The target is an integrase SAM-like N-terminal domain-containing protein from Mycobacteriaceae.

Target sequence: MRDADRGRVVKPSTRTVAQFLTEWLAAVEPALDATTWRSWSDYARTYVIPHIGAERLQRLDEPQLLKLYAKLLTEGRVKRDNDSVMYAHWSERNAVGVPPTPRQLSEACGTTIHAARTAVRRYRVGIAPKPVSPGLAPKTVRNVHAFLHRALVDAVAWKYLTDNRRAM

Starting minibinder: SMSFVLRAAELASEIIPEFFDEHYGSDDGGDGDHDDDFDDDDGPLSPEEIELQRKFLAMFQERLARQ

Structure prediction before any mutation:
């Protein structure tokens, strides 16, 4: 284990959540399936670090985690809603009598031709896209929590969070 | 105030999983065997998921208010 090497540049009391997660993901990579590691890396990069990455690891507490999860449930979605983008373009052109072909829709919106074909079929018969929630599904937030739980358990084992004996 | 280590251990072991385990079961055998990709649940939510989202938010807010 190389905890001492990883902590030499940054004092334990100033290590951020982003610094810890980056170091942790590199350390556990050899022991994880590639798919799992990629998912956890994506959770860190997309859902955790943007919100609490600048916080000091040793100051992380339950209110901060609950606020993170609530935010992910209400506004955590980062992926563009391609169906709504295509529908807006299609509707604008349809209103002036020149609805786009699937190729035109694909090119205007930056979506695949397959997605555009499927979308035009629905729009032509009056099926508008369903609104996509601005928040993440509860299962996704649970998976983000499972990832954080595992990382924090290791943070305790690595003594990033157990340095409580240095001050008495 | 309580050491950060104890607080982190409490978060890791009890409080957050309790909320999720009530509604998704208790299978925490995730030994890296995930089918999920980065965006697998990012589409429209079912009515059941929307209701569960509201329940989670209410539980989180109640917990925050007690602190």
């Amino acid at each position: 284990m190389r905890d001492a090497d990883r902590g030499r540049v940054v004092k334990p009391s100033t290590r951020t959540v982003a610094q810890f997660l980056t170091e942790w993901l590199a350390a556990v990579e050899p022991a994880l399936d590639a798919t799992t590691w990629r998912s956890w890396s994506d959770y860190a990069r997309t859902y955790v670090i943007p919100h609490i990455g600048a916080e000091r690891l040793q100051r992380l507490d339950e209110p901060q985690l609950l606020k993170l999860y609530a935010k992910l449930l209400t506004e955590g979605r980062v992926k563009r809603d391609n169906d709504s983008v295509m529908y807006a373009h299609w509707s604008e052109r349809n209103a002036v009598g020149v609805p786009p072909t699937p190729r035109q829709l694909s090119e205007a919106c930056g979506t695949t031709i397959h997605a555009a074909r499927t979308a035009v079929r629905r729009y032509r018969v009056g099926i508008a896209p369903k609104p996509v929630s601005p928040g993440l599904a509860p299962k996704t937030v649970r998976n983000v929590h499972a990832f954080l739980h595992r990382a924090l358990v290791d943070a305790v084992a690595w003594k990033y969070l157990t340095d409580n004996r240095r001050a008495m | 105030s309580m050491s950060f280590v104890l607080r982190a251990a409490e978060l890791a072991s009890e409080i957050i999983p309790e909320f999720f385990d009530e509604h998704y079961g208790s299978d925490d055998g995730g030994d890296g065997d995930h089918d999920d990709d980065f965006d697998d649940d990012d589409g429209p939510l079912s009515p059941e998921e929307i209701e569960l989202q509201r329940k989670f938010l209410a539980m989180f807010q109640e917990r925050l208010a007690r602190q």

Every structure and binding effect described here is a computed prediction, not a measurement.

## Design 1: D27T+F60Y

Binder loop residue D27 has no steady target contact, while F60 in helix 3 rests on target L66, Y69, A70 and L73. What does D27T+F60Y do?

Result: It comes out behind the starting design in the prediction. The pose shifts, and Y60 keeps target L66 and A70 but trades Y69 and L73 for K67. T27 makes no steady contact. The added hydroxyl may suit this largely nonpolar patch poorly.

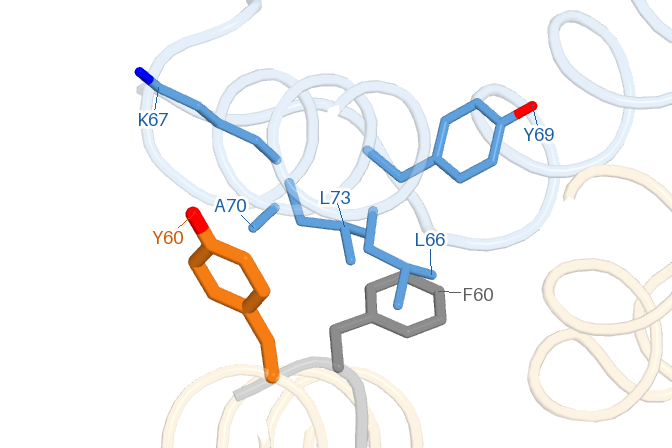
F60Y beside target L66, K67, Y69, A70 and L73, with the old side chain gray, the new one orange and target residues blue. Here and below, any dashes link polar atoms that lie close in one sampled model; only those that persist from model to model count as bonds in the text.

## Design 2: I16M+D27E

The binder's I16, in helix 1, lies against target Y69 and H145. How does I16M+D27E, which also lengthens the free loop acid, compare?

Result: The prediction puts it level, so the starting design remains the incumbent. M16 holds target H145 but loses Y69, and E27 stays free. A flexible nonpolar side chain seems acceptable at 16.

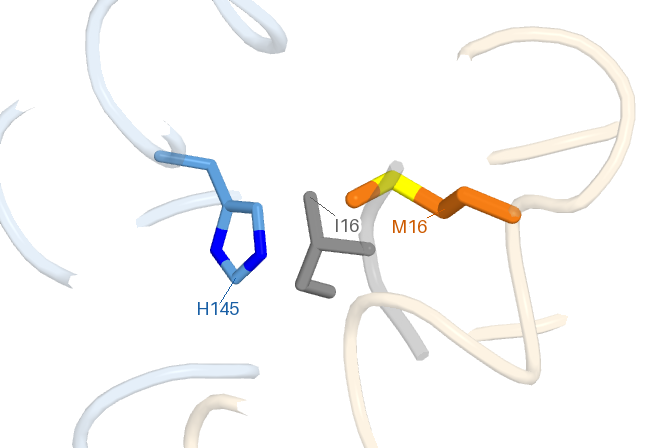
I16M near target H145, with the old binder laid onto the new pose.

## Design 3: L11V+Q53L

In binder helix 1, L11 touches target E62. In helix 3, Q53 lies against target L73 and hydrogen-bonds to its backbone. What follows from L11V+Q53L?

Result: This design comes out far behind in the prediction, with no reliable placement on the target. Leucine cannot make glutamine's side-chain hydrogen bond, and valine favors helices less than leucine, so either change could be responsible.

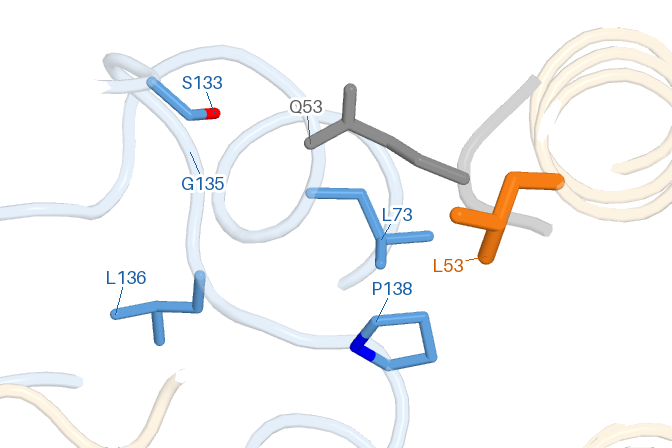
Q53L with target L73, S133, G135, L136 and P138.

## Design 4: A12L+L64R

Binder A12 in helix 1 has no steady partner, whereas L64 in helix 3 sits on target P63, L66 and K67. How does A12L+L64R fare?

Result: It comes out behind in the prediction, and its pose is uncertain. Arginine brings positive charge near target K67 in place of a nonpolar contact, a plausible cost, though A12L may also contribute.

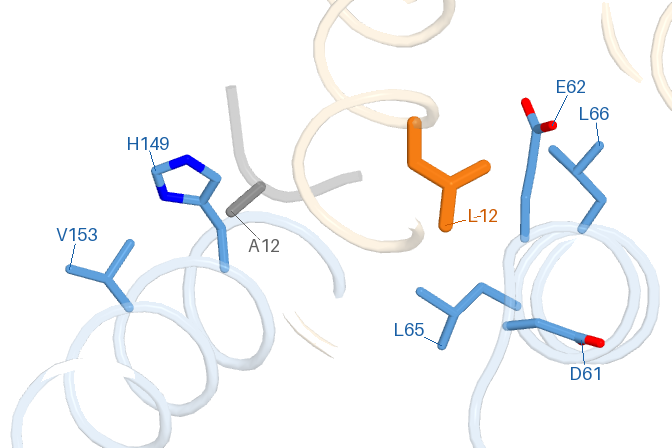
A12L laid onto the earlier pose, near target E62, L65, L66 and H149.

## Design 5: A12H+D42Y

Besides the unengaged A12, the binder has a loop residue, D42, that only grazes target R77, K79 and V132. What happens with the two rings of A12H+D42Y?

Result: It draws level in the prediction, and the incumbent stays. In a shifted pose, H12 meets target L65, Y69, H145, L148 and H149, hydrogen-bonding to Y69 and H145. Y42 rests on target R77 and K79. The cost of burying polar groups may offset these additions.

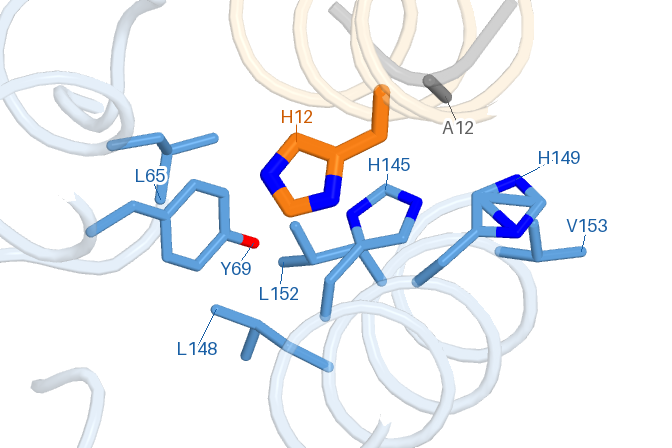
A12H among target L65, Y69, H145, L148 and H149.

## Design 6: F20E+L52S

Binder F20 in helix 1 leans on target R142, and L52 in helix 3 on target P138. Where does the more polar F20E+L52S land?

Result: It comes out behind in the prediction, without a dependable pose. Glutamate could in principle pair with arginine, but losing nonpolar surface at both sites probably matters more.

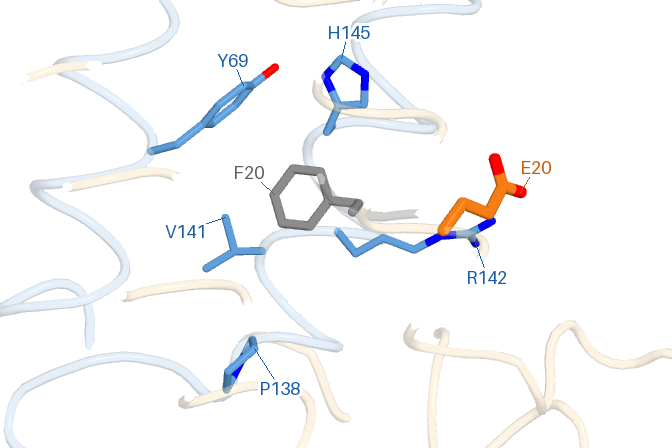
F20E laid onto the earlier pose, near target P138, V141, R142 and H145.

## Design 7: F20L+D41G

F20L keeps the binder's contact site for target R142 nonpolar, while D41G removes a loop side chain that hydrogen-bonds to target T140. What does F20L+D41G yield?

Result: The pair comes out behind in the prediction, and its placement is unclear. Leucine lacks a flat ring to lay against arginine, and glycine may loosen the loop. The two effects cannot be separated.

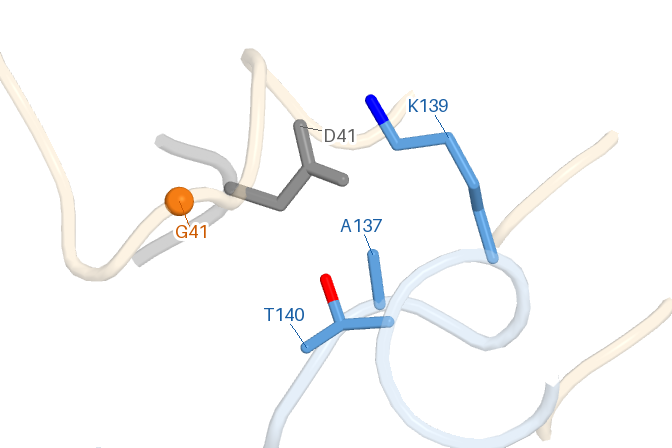
D41G near target A137, K139 and T140.

## Design 8: F4E+D27E

Near the binder's N-terminus, F4 covers target Q58, R59 and L60, while D27 remains unengaged. How does F4E+D27E do?

Result: The prediction shows a tie, leaving the incumbent in place. E4 only brushes target L60, and E27 stays free. Binder S1 and V5 pick up target Q58, and binder S13 hydrogen-bonds to target H145, perhaps making up for the missing ring.

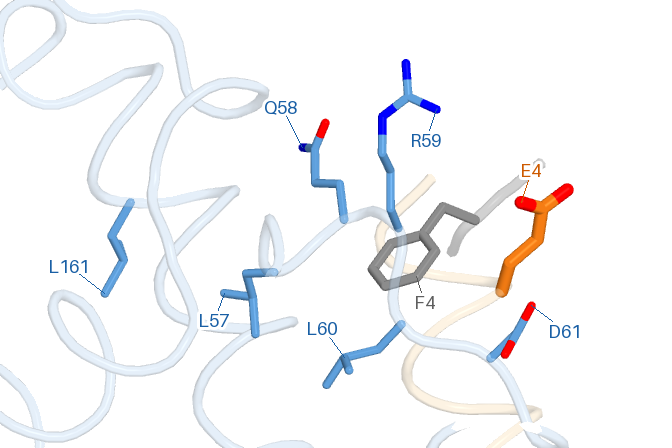
F4E beside target Q58, R59 and L60.

## Design 9: L57F+F60N

On binder helix 3, L57 touches target A70, L73 and T74, next to F60 on target L66, Y69, A70 and L73. What comes of L57F+F60N?

Result: It comes out behind in the prediction, with no trustworthy pose. Small, polar asparagine probably covers this patch poorly, and a ring one turn away may not substitute.

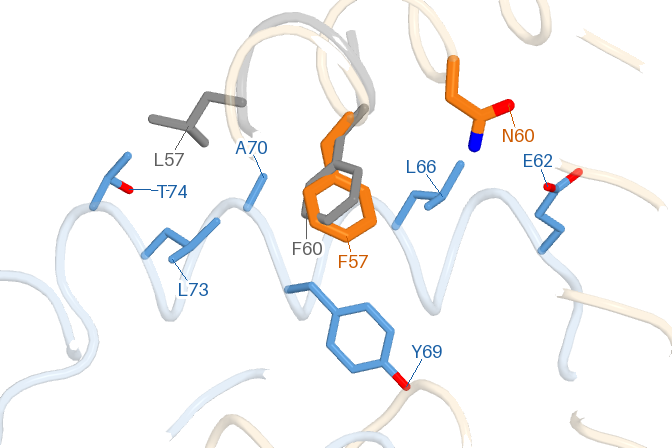
L57F and F60N laid onto the earlier pose, near target L66, Y69, A70, L73 and T74.

## Design 10: I16F+D33R

Binder I16 touches target Y69 and H145, and loop residue D33 has no steady contact. What is the effect of I16F+D33R, a ring plus a charge reversal?

Result: The two designs are level in the prediction, and the incumbent stays. F16 keeps target H145 and exchanges Y69 for R142, while R33 finds no partner. Position 16 again appears flexible about nonpolar shape.

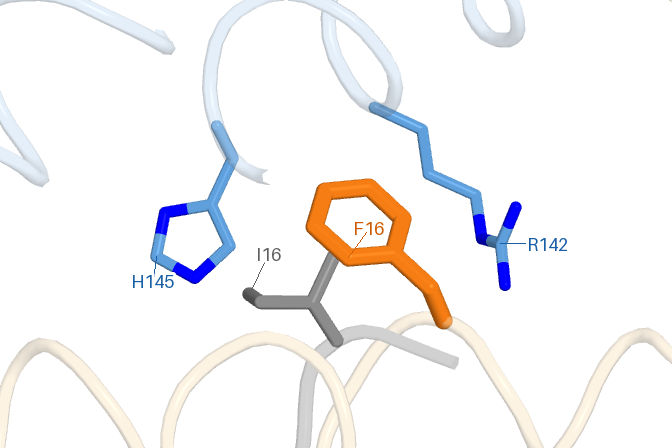
I16F with target R142 and H145, the old binder laid onto the new pose.

## Design 11: V5L+L11D

In binder helix 1, V5 contacts target V156 and L161, and L11 contacts target E62. How does V5L+L11D compare?

Result: It finishes even in the prediction and is not kept. L5 moves to target L57 and L60, one nonpolar contact surface for another. D11 still touches target E62 despite their like charges, suggesting that position 11 is forgiving.

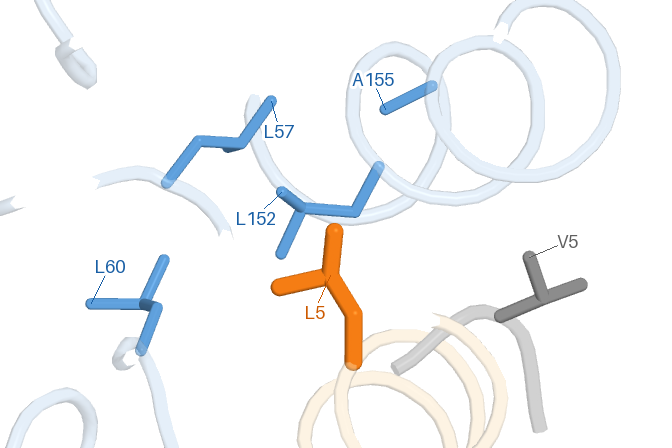
V5L near target L57, L60, L152 and A155, the old binder laid onto the new pose.

## Design 12: G32A+F56L

Binder loop residue G32 has no steady contact, and F56 in helix 3 sits against target L73 and P138. What does G32A+F56L bring?

Result: It comes out far ahead in the prediction and becomes the incumbent. L56 keeps both partners, and A32 makes no steady contact. The pose shifts: binder V5 gains target Q58, L6 gains target L152, and E10 hydrogen-bonds to target H149. Binder I16 loses target Y69, L52 loses target P138, and Q53 loses its hydrogen bond to target L73. Leucine may let the helices settle differently, or alanine may restrain the loop, but neither is tested alone.

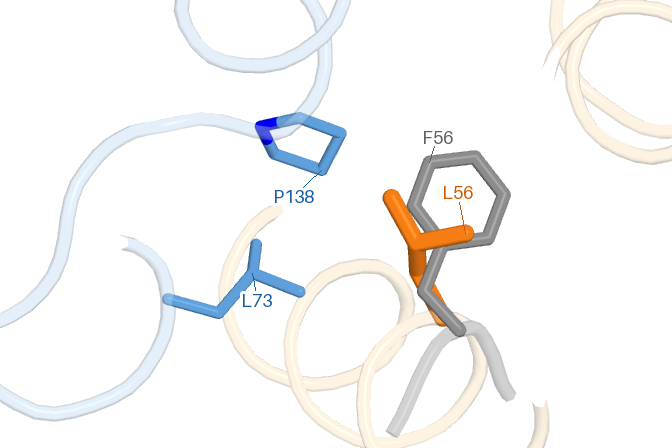
F56L against target L73 and P138.

## Design 13: V5P+A12I

In the incumbent's helix 1, V5 now touches target Q58, L60 and L152, and A12 touches target L66. Where does V5P+A12I stand?

Result: It comes out ahead in the prediction, and both changes carry forward in the new incumbent. P5 rests on target L60, L152 and L161, while I12 spans target E62, L65, L66, Y69 and H145. Binder S3 gains a hydrogen bond to the backbone of target R59, though E10 loses its bond to target H149. Proline often suits a helix's start, and isoleucine plausibly fills space that alanine leaves empty, so both may help.

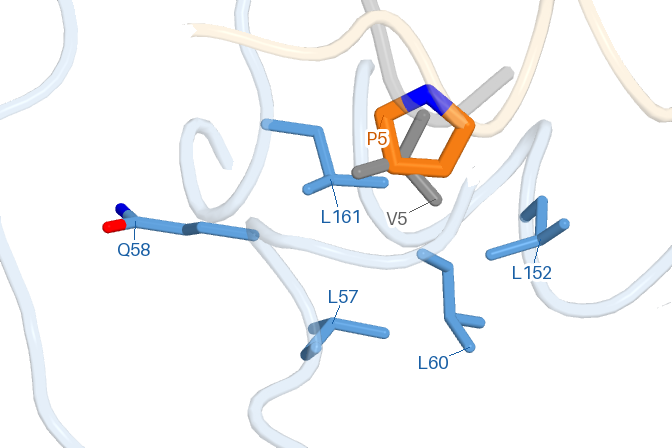
V5P with target L57, Q58, L60, L152 and L161.

## Design 14: A32M+L57P

Binder A32 just skims target K139, and L57, within helix 3, lies on target A70 and T74. How does A32M+L57P perform?

Result: In the prediction it comes out behind. M32 has no steady partner, while P57 keeps both contacts and adds target L73. In helix 1, binder A9 and S13 lose contacts with target H149. Proline in mid-helix disrupts backbone hydrogen bonding, which may disturb the wider fit.

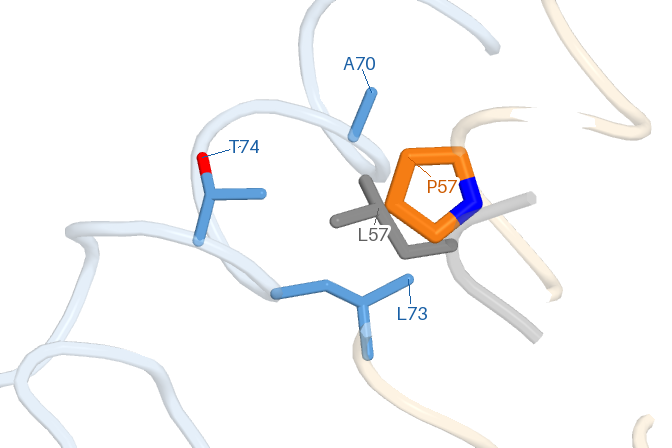
L57P beside target A70, L73 and T74.

## Design 15: M2R+D41P

Binder M2, at the N-terminus, grazes target T162, and loop residue D41 now touches target K79. What does M2R+D41P do?

Result: The prediction has it level, so the incumbent holds. R2 likewise grazes target T162, P41 has no steady contact, and binder F38 loses target Y43. Neither changed position seems essential in this pose.

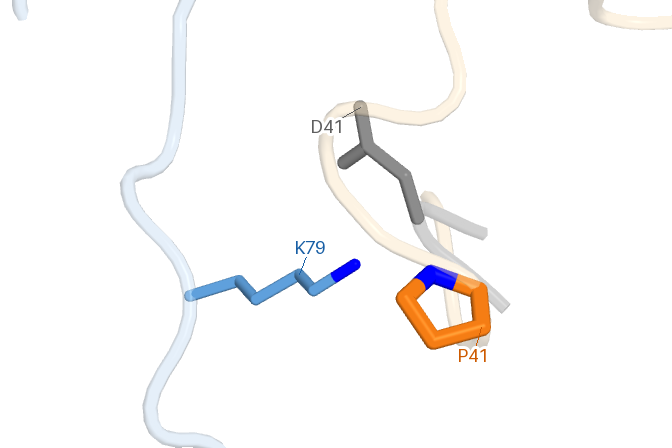
D41P near target K79.

## Design 16: D33Y+Q53W

Binder D33 is still free. Q53 now hydrogen-bonds to target S133 and the backbone of G135 and L136, and touches L136 and P138. What follows from D33Y+Q53W?

Result: It comes out behind in the prediction. Y33 stays free. W53 touches target L73, T74 and P138 and hydrogen-bonds to the L73 backbone, but the bonds to the target loop disappear, as does binder S13's bond to target H149. Tryptophan probably cannot reproduce the polar fit of glutamine's amide.

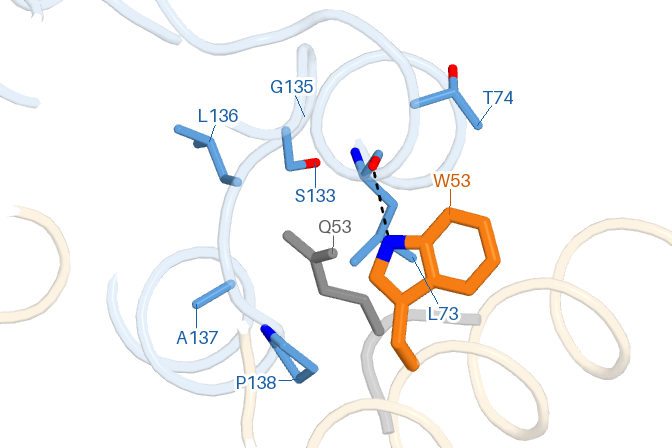
Q53W among target L73, T74, S133, G135, L136 and P138.

## Design 17: A32H+D37H

Binder A32 is only lightly in touch with target K139, and D37 in helix 2 has no steady contact. How does A32H+D37H fare?

Result: It ties in the prediction and is not adopted. Neither histidine engages the target steadily, which probably explains the lack of effect.

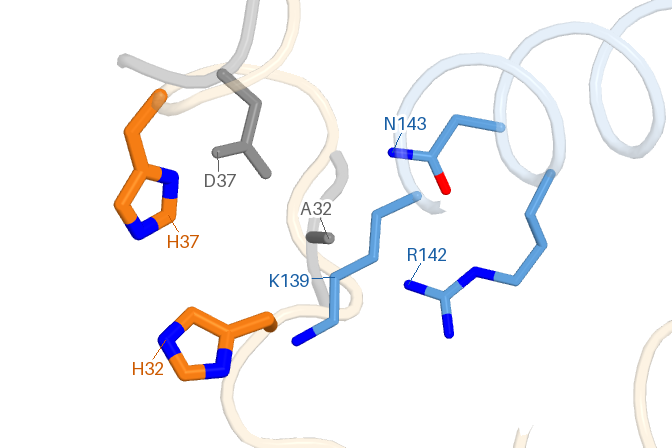
A32H and D37H near target K139, R142 and N143.

## Design 18: E10I+L64R

Binder E10 in helix 1 now only brushes target H149, while L64 rests on target P63, L66 and K67. What happens with E10I+L64R?

Result: This design comes out far behind in the prediction. I10 still only brushes target H149, and R64 loses target P63. The pose shifts, costing binder S13 its hydrogen bond to target H149 and Q53 its bonds to target S133 and G135. As in design 4, arginine may fit poorly at 64, though again it has company.

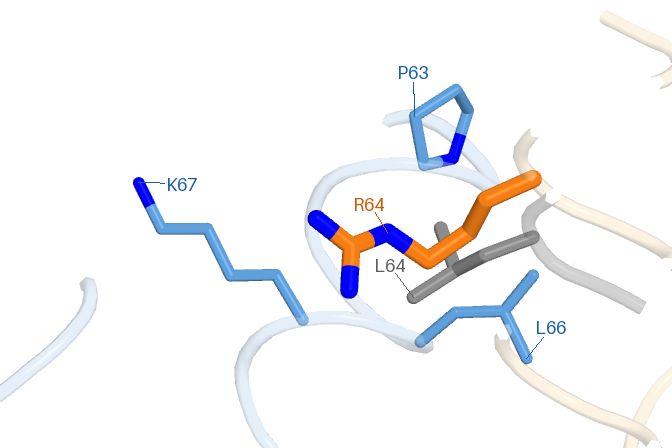
L64R beside target P63, L66 and K67.

## Design 19: L6W+L64I

Binder L6 in helix 1 sits on target L152, V153 and V156, and L64 on target P63, L66 and K67. Where does the still nonpolar L6W+L64I land?

Result: The prediction puts it far behind. W6 loses target V153, reaches D163 and R165, and hydrogen-bonds to the T162 backbone, while binder S3 lets go of target R59. I64 loses target P63, just as arginine does, so leucine's shape may matter at 64. Tryptophan may also be too bulky at 6.

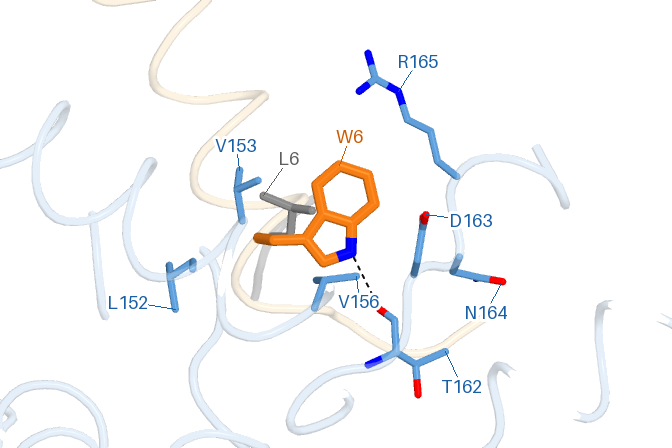
L6W among target L152, V153, V156, T162, D163 and R165.

## What the predictions favor

The best design overall is design 13, carrying V5P+A12I+G32A+F56L. It comes out far ahead of the start in the prediction, with a confidently modelled interface.

Final sequence: SMSFPLRAAELISEIIPEFFDEHYGSDDGGDADHDDDFDDDDGPLSPEEIELQRKLLAMFQERLARQ

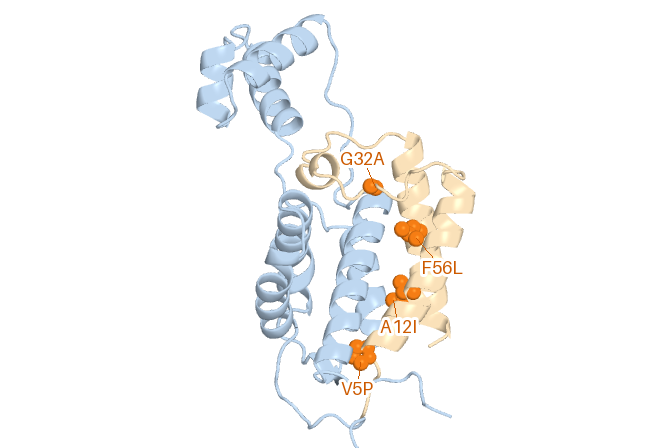
The final complex, with the target pale blue, the binder pale orange and side chains that differ from the start as orange spheres.

The predictions favor medium-sized nonpolar side chains along two binder helices. In helix 1, P5 and L6 cover target L60, L152, V153, V156 and L161, and I12 lies against target L65, L66, Y69 and H145. Position 16 tolerates several nonpolar shapes, while the ring of F20, by target P138 and R142, seems worth keeping. In helix 3, L56, L57, F60 and L64 cover the target surface from P63 to T74, with L56 also reaching target P138.

Polar contacts complete the modelled fit: binder S3 with the backbone of target Q58 to L60, S13 with target H145 and H149, Q53 with target S133, G135 and L136, and R63 in a salt bridge with target E62. Binder positions 27, 33 and 37 appear to offer little.

Because all changes come in pairs, the cautions are inferences. The predictions argue against a more polar residue at 60, replacing F20 or Q53, proline at 57, tryptophan at 6, and arginine or isoleucine in place of L64.